Side-chain swaps in a minibinder against tail completion protein gp17

The target, gp17 from Paracoccaceae (possibly one domain of the protein): MEKAFRTLVRTLTDVPVSFGILASGTDAPAVVLNTISDTEDHHMRGPDGLSRARIQLDVYAPTYGAAKTLSESLRRGLNGHRGGIFQGVFLDGVRDRYDTGDTTPLHRVSLDFRILYQR

The starting design, a 94-residue minibinder: STLEIRVRNEKEVEKYIQEISDYLEKKAGKKFSEDTIENLVENLEYIVEQFIKSGKGIAAQRLLPGGYVLRIRLKRDKKTGIFTIKLRLLRRNQ

Here is the predicted structure of the unmutated complex.
Amino acid sequence: MEKAFRTLVRTLTDVPVSFGILASGTDAPAVVLNTISDTEDHHMRGPDGLSRARIQLDVYAPTYGAAKTLSESLRRGLNGHRGGIFQGVFLDGVRDRYDTGDTTPLHRVSLDFRILYQR
Amino acid sequence: STLEIRVRNEKEVEKYIQEISDYLEKKAGKKFSEDTIENLVENLEYIVEQFIKSGKGIAAQRLLPGGYVLRIRLKRDKKTGIFTIKLRLLRRNQ
């Protein structure tokens, strides 16, 4: 699931996308993906063979405008997506945050997705 | 060097805000802003809230100002239900 979702996000942006530490060490612009939950290990799949996950997608940028522009592009491209293993990608929430207090402040927009996918 | 904190639920994460701030300052050699620490605490609360109840570990990463990456690991003890949040601050070249 994670590899497929990362590939999907990479079709929507040229910005580095990772489930791990970005190789460049560059603060922004970047997209960081975190799997928050996945029910496959602890529940029977539903009658249709589907699994459910939550992924937090964080957009980091040096400016508010860049963070909002990228996040809105990803939201539009991801929300409601169906294709490949994905039966549905659904946006649950958006949070805009700003980390201050040094020479390279970060704007962050977090997109919380529910993902319905077939194994 | 890592910081470990233990919480029963998401509401207890706030109790560790000073410990988290002190750990990050010690590792970075500089103080992170109140906004940075509060936003981190908010995200830790969310992660605890969304955790899979099986006790399966969660690994997450978060960028912080100044070229830092924070690695976050979460586990829940199946016997006690207590969450252990492990934080490790890294720089690009570490």

The site spans several target strands, carrying residues such as Asn34, Ile36, Gln56, Arg97 and Arg108, and the loops around Gly20 and Thr100. The binder meets it mainly with its second helix and second strand. Every structure and binding outcome here comes from computation rather than experiment.

1. Gln61Ile, in the binder's second strand, is expected to give a stronger binder than the start. Glutamine packs against target Gly20 and Ile21 and hydrogen-bonds to the Ile21 backbone. Isoleucine gives up Ile21 for target Val32, keeping Gly20 and a backbone hydrogen bond to target Asn34. This patch probably suits a nonpolar, strand-favoring residue. The design becomes the running best.

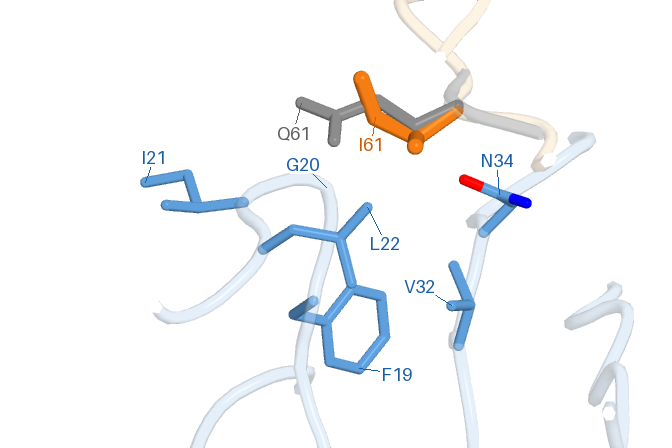
Gln61Ile, with the old side chain gray, the new one orange, and target residues including Gly20, Ile21, Val32 and Asn34 blue. Here and below, any dashes link polar atoms that lie close in one sampled model; some don't hold up in repeat predictions, and the text doesn't count them.

2. Ala59Tyr, in the same strand, has a strongly negative predicted effect. Alanine only grazes target Asn34, and with tyrosine the complex cannot be modelled confidently. The large ring may not fit here, and it is dropped.

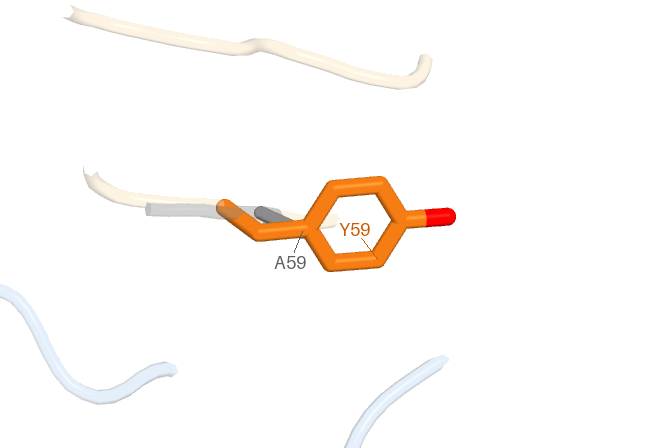
Ala59Tyr, with no target residue near enough to draw.

3. Glu14Lys and Ala59Val together are predicted to be helpful. Binder position 14, in the first helix, has no lasting target contact either way, and valine, like alanine, just brushes target Asn34. Elsewhere, binder Leu63 gains a backbone hydrogen bond to target Arg108, while binder Pro65 leaves target Gly101. Neither swap can be credited alone, and both enter the running best.

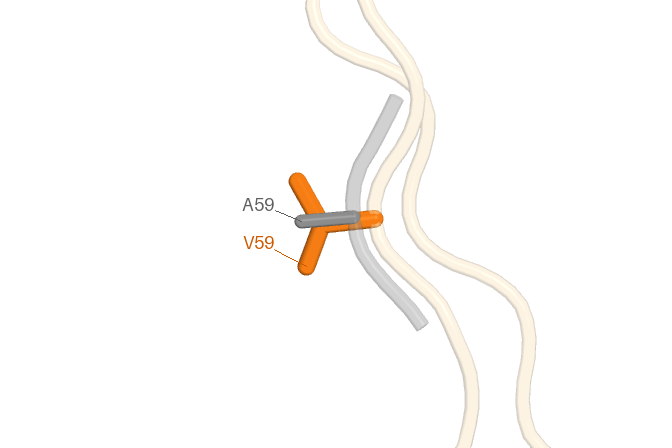
Ala59Val, with no target residue close enough to appear.

4. With Asn43Ser, in the second helix, the design is expected to be a much weaker binder. Asparagine hydrogen-bonds to target Gln56, whereas serine, probably too short, finds no steady partner. The bond from binder Leu63 to target Arg108 also disappears. Asparagine stays.

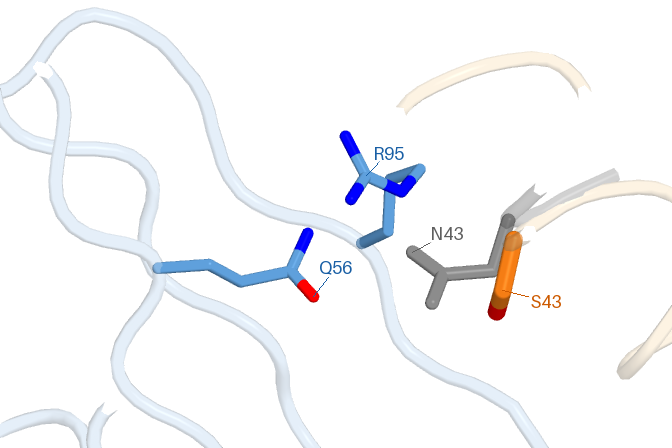
Asn43Ser beside target Gln56 and Arg95.

5. Arg92Asn, in a loop near the binder's C-terminus, is predicted to be very harmful and is discarded. Both residues touch target Gly25 and hydrogen-bond to the backbone of target Thr26, but only arginine forms a salt bridge with target Asp27. Losing that charge pair is a likely cause, although contacts also shift elsewhere.

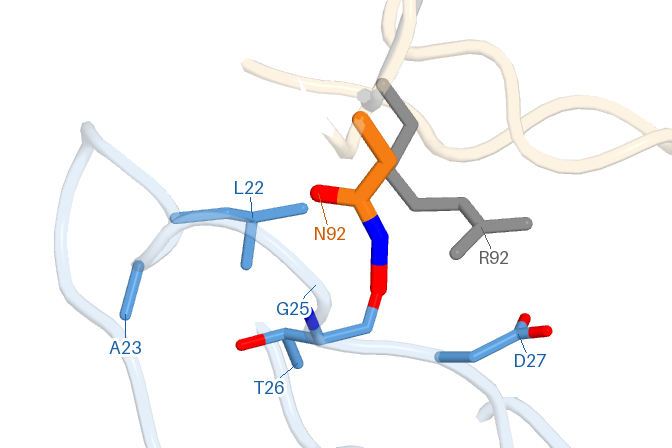
Arg92Asn with target Gly25, Thr26 and Asp27.

6. For Gln50Phe with Ala60Leu, the predicted effect is strongly negative. In the second helix, Gln50 lies against target Ile36 and Arg54 and hydrogen-bonds to the arginine; in the second strand, Ala60 rests on target Asn34. The variant has no reliable placement. A lost hydrogen bond or added bulk could be responsible, and neither swap is kept.

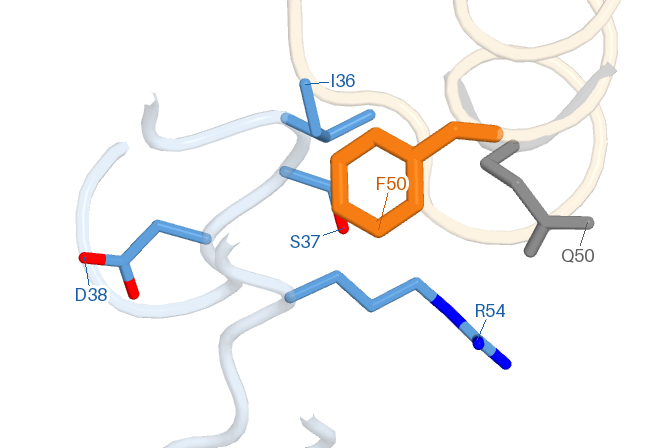
Gln50Phe, overlaid on the earlier pose, with target Ile36, Ser37, Asp38 and Arg54.

7. Glu42Met, in the second helix, is expected to weaken binding greatly. Glutamate forms a salt bridge with target Arg97, which neutral methionine cannot do, and the variant's binding mode is uncertain. The charge appears important, so glutamate remains.

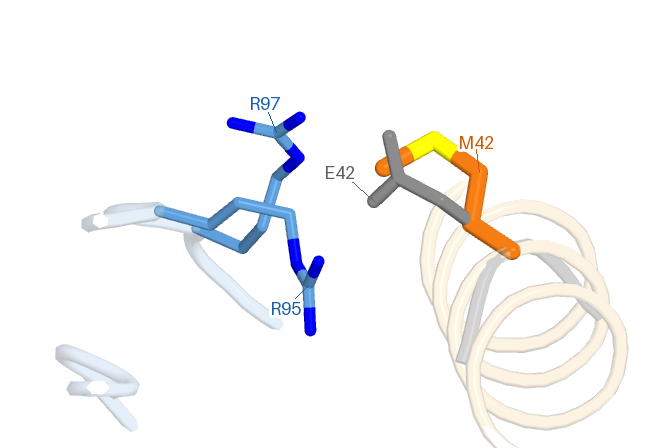
Glu42Met, overlaid on the earlier pose, near target Arg95 and Arg97.

8. Leu63Ile, in the second strand, is predicted to do great harm. Leucine packs against target Tyr60, and its backbone hydrogen-bonds to target Tyr60 and Arg108. Isoleucine yields no trustworthy complex, perhaps because branching nearer the backbone disturbs this fit. Leucine is retained.

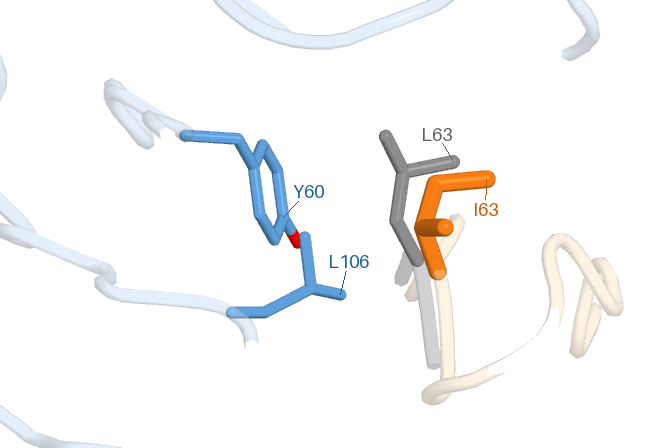
Leu63Ile, overlaid on the earlier pose, with target Tyr60 and Leu106.

9. Arg62Glu, one place earlier in that strand, has a negative predicted effect. Arginine lies against target Arg108 despite their like charges, and glutamate turns this into a salt bridge. However, binder Ser33 and Thr36 lose their hydrogen bonds to the backbone of target Thr100, and binder Asp35 approaches the like-charged target Asp99. These costs seem to outweigh the new pairing, so arginine stays.

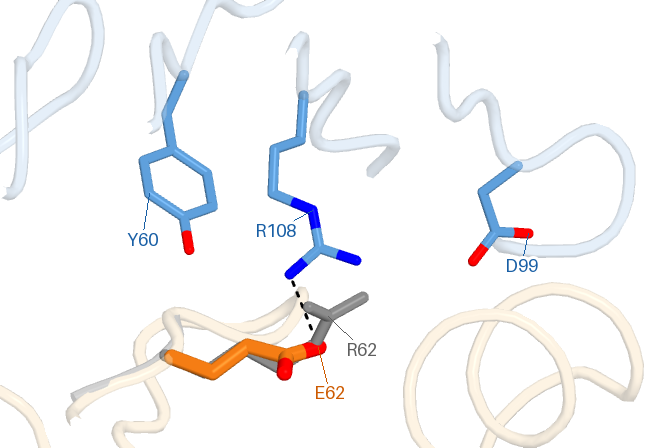
Arg62Glu among target Tyr60, Asp99 and Arg108.

10. Asn39Met, in the second helix, is expected to make a far weaker binder. Asparagine packs against target Arg97 and hydrogen-bonds to target Asp99 and the backbone of target Tyr98. Methionine lacks the amide that probably anchors this spot, and no dependable pose emerges. The swap is rejected.

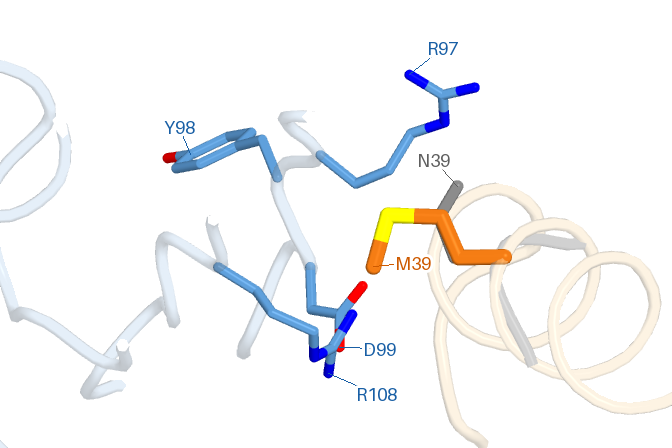
Asn39Met, overlaid on the earlier pose, beside target Arg97, Tyr98 and Asp99.

11. The predicted effect of Ser54Asp, in the loop after the second helix, is positive. Serine's backbone hydrogen-bonds to target His42, while aspartate holds no steady target contact. Binder Ile47 gains packing on target Ile36, and binder Tyr46 loses it on target Arg95. These contacts do not clearly explain the gain. This design is the new running best.

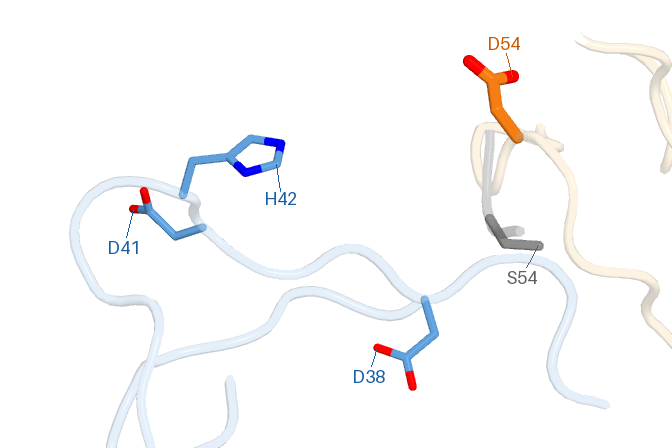
Ser54Asp with target Asp38, Asp41 and His42.

12. Tyr46Lys, in the second helix, is predicted to be severely harmful. Tyrosine lies across target Ile36 and Asp112. Lysine could in principle pair with the aspartate, yet the variant cannot be placed with confidence, suggesting that the broad ring matters more. Tyrosine stays.

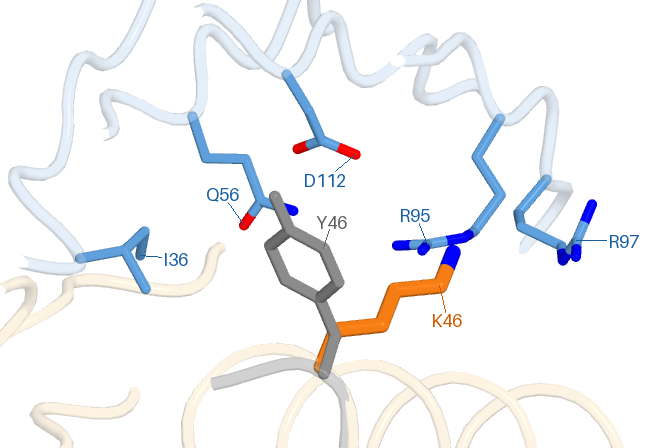
Tyr46Lys, overlaid on the earlier pose, with target Ile36, Arg95 and Asp112.

13. Asn43Asp has a large negative predicted effect and is set aside. Aspartate trades the hydrogen bond to target Gln56 for salt bridges with target Arg95 and Arg108, while binder Tyr46 and Ile47 lose their packing on target Ile36. Like serine, it abandons Gln56, so the neutral amide seems to hold the helix in a better position.

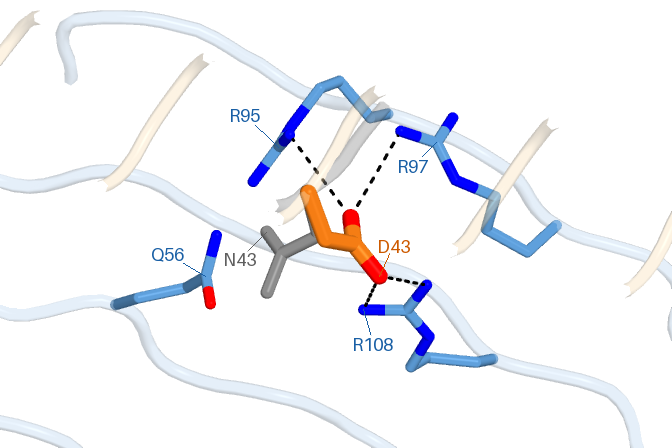
Asn43Asp among target Gln56, Arg95, Arg97 and Arg108.

14. Leu64Met, in the second strand, is expected to give a weaker binder. Leucine skims target Asp99 and Leu106, methionine only Leu106. Binder Ile61 comes off target Val32 and binder Pro65 off Leu106, though packing on target Leu22 is gained. The cost may be indirect, through a shift of the strand, and leucine is kept.

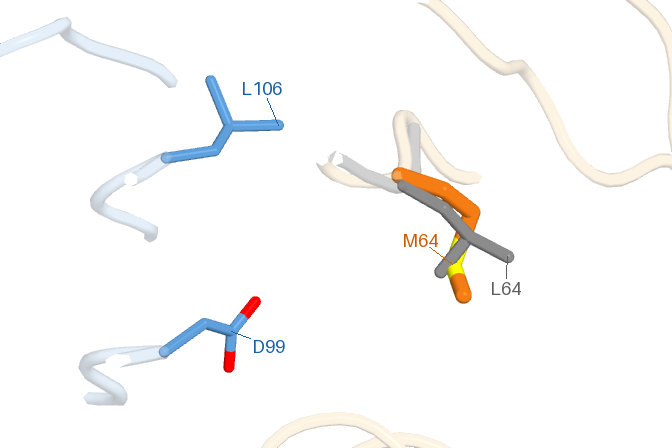
Leu64Met near target Asp99 and Leu106.

15. Asp35Ser and Asn39Gln, both in the second helix, are together predicted to be highly harmful. Asp35 packs against target Thr100 and hydrogen-bonds to its side chain and backbone, while Asn39 holds target Arg97, Tyr98 and Asp99. The variant's pose is unresolved. Either change in length could disrupt these bonds, and both swaps are dropped.

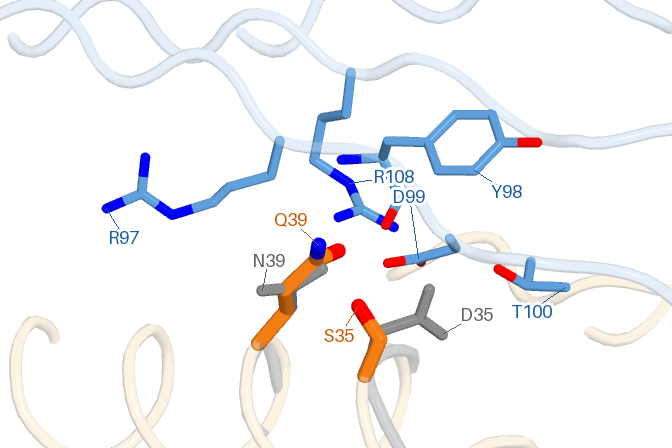
Asn39Gln and Asp35Ser, overlaid on the earlier pose, with target Arg97, Tyr98, Asp99 and Thr100.

16. With Tyr46Phe, the predicted effect is negative. The ring still touches target Asp112 but exchanges target Ile36 for Arg95. The loss is milder than with lysine, suggesting that the ring supplies much of the fit and the hydroxyl helps to seat it. The running best keeps tyrosine.

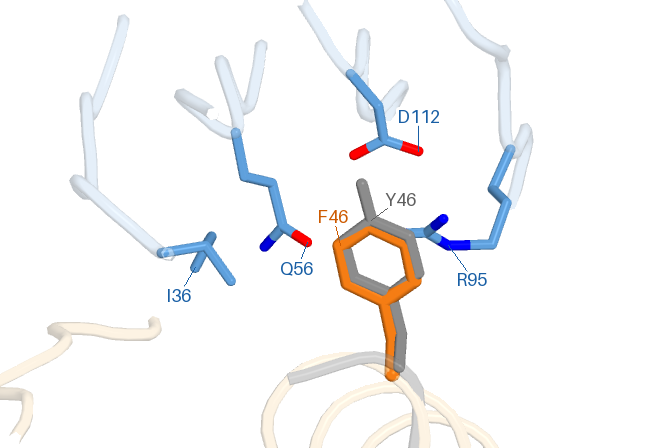
Tyr46Phe with target Ile36, Gln56, Arg95 and Asp112.

17. Ser33Asn, in the loop before the second helix, is predicted to be harmless but no help. Asparagine keeps serine's hydrogen bond to the backbone of target Thr100 and adds packing there, while binder Thr36 loses its bond to that backbone. The changes may cancel, and serine remains.

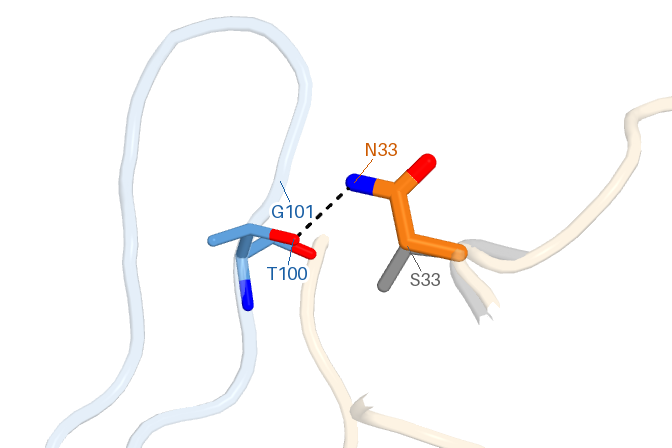
Ser33Asn beside target Thr100 and Gly101.

The overall best is design 11, carrying Glu14Lys, Ser54Asp, Ala59Val and Gln61Ile. It is expected to be a far stronger binder than the start, and its interface is modelled with confidence.

Its sequence: STLEIRVRNEKEVKKYIQEISDYLEKKAGKKFSEDTIENLVENLEYIVEQFIKDGKGIVAIRLLPGGYVLRIRLKRDKKTGIFTIKLRLLRRNQ

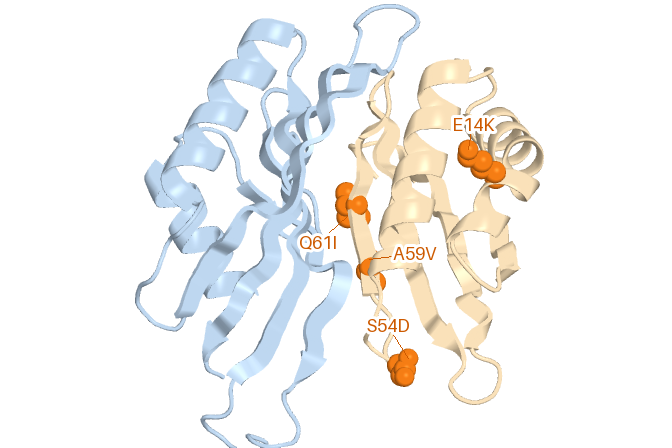
The final complex, with the target pale blue, the binder pale orange, and side chains that differ from the start as orange spheres.

On the binder's second helix, the predictions favor precise polar partners: asparagine at 39 for target Tyr98 and Asp99, glutamate at 42 for target Arg97, and asparagine at 43 for target Gln56. Binder position 46 does best with tyrosine, lying over target Ile36 and Asp112. Along the second strand, they favor isoleucine at 61 against target Gly20 and Val32, leucine at 63 against target Tyr60, and the original Arg62 and Leu64. Binder position 92 prefers arginine, paired with target Asp27. Binder Asp35, Gln50 and Ala60 also contact the target, but are tested only in paired swaps. Binder position 33 accepts serine or asparagine.

The predictions argue against a large ring at binder position 59, against replacing the helix's polar anchors with methionine, and against assuming that similar residues are interchangeable. They also disfavor the acids tried at binder positions 43 and 62, where new salt bridges to the target's arginines come with lost packing or hydrogen bonds elsewhere.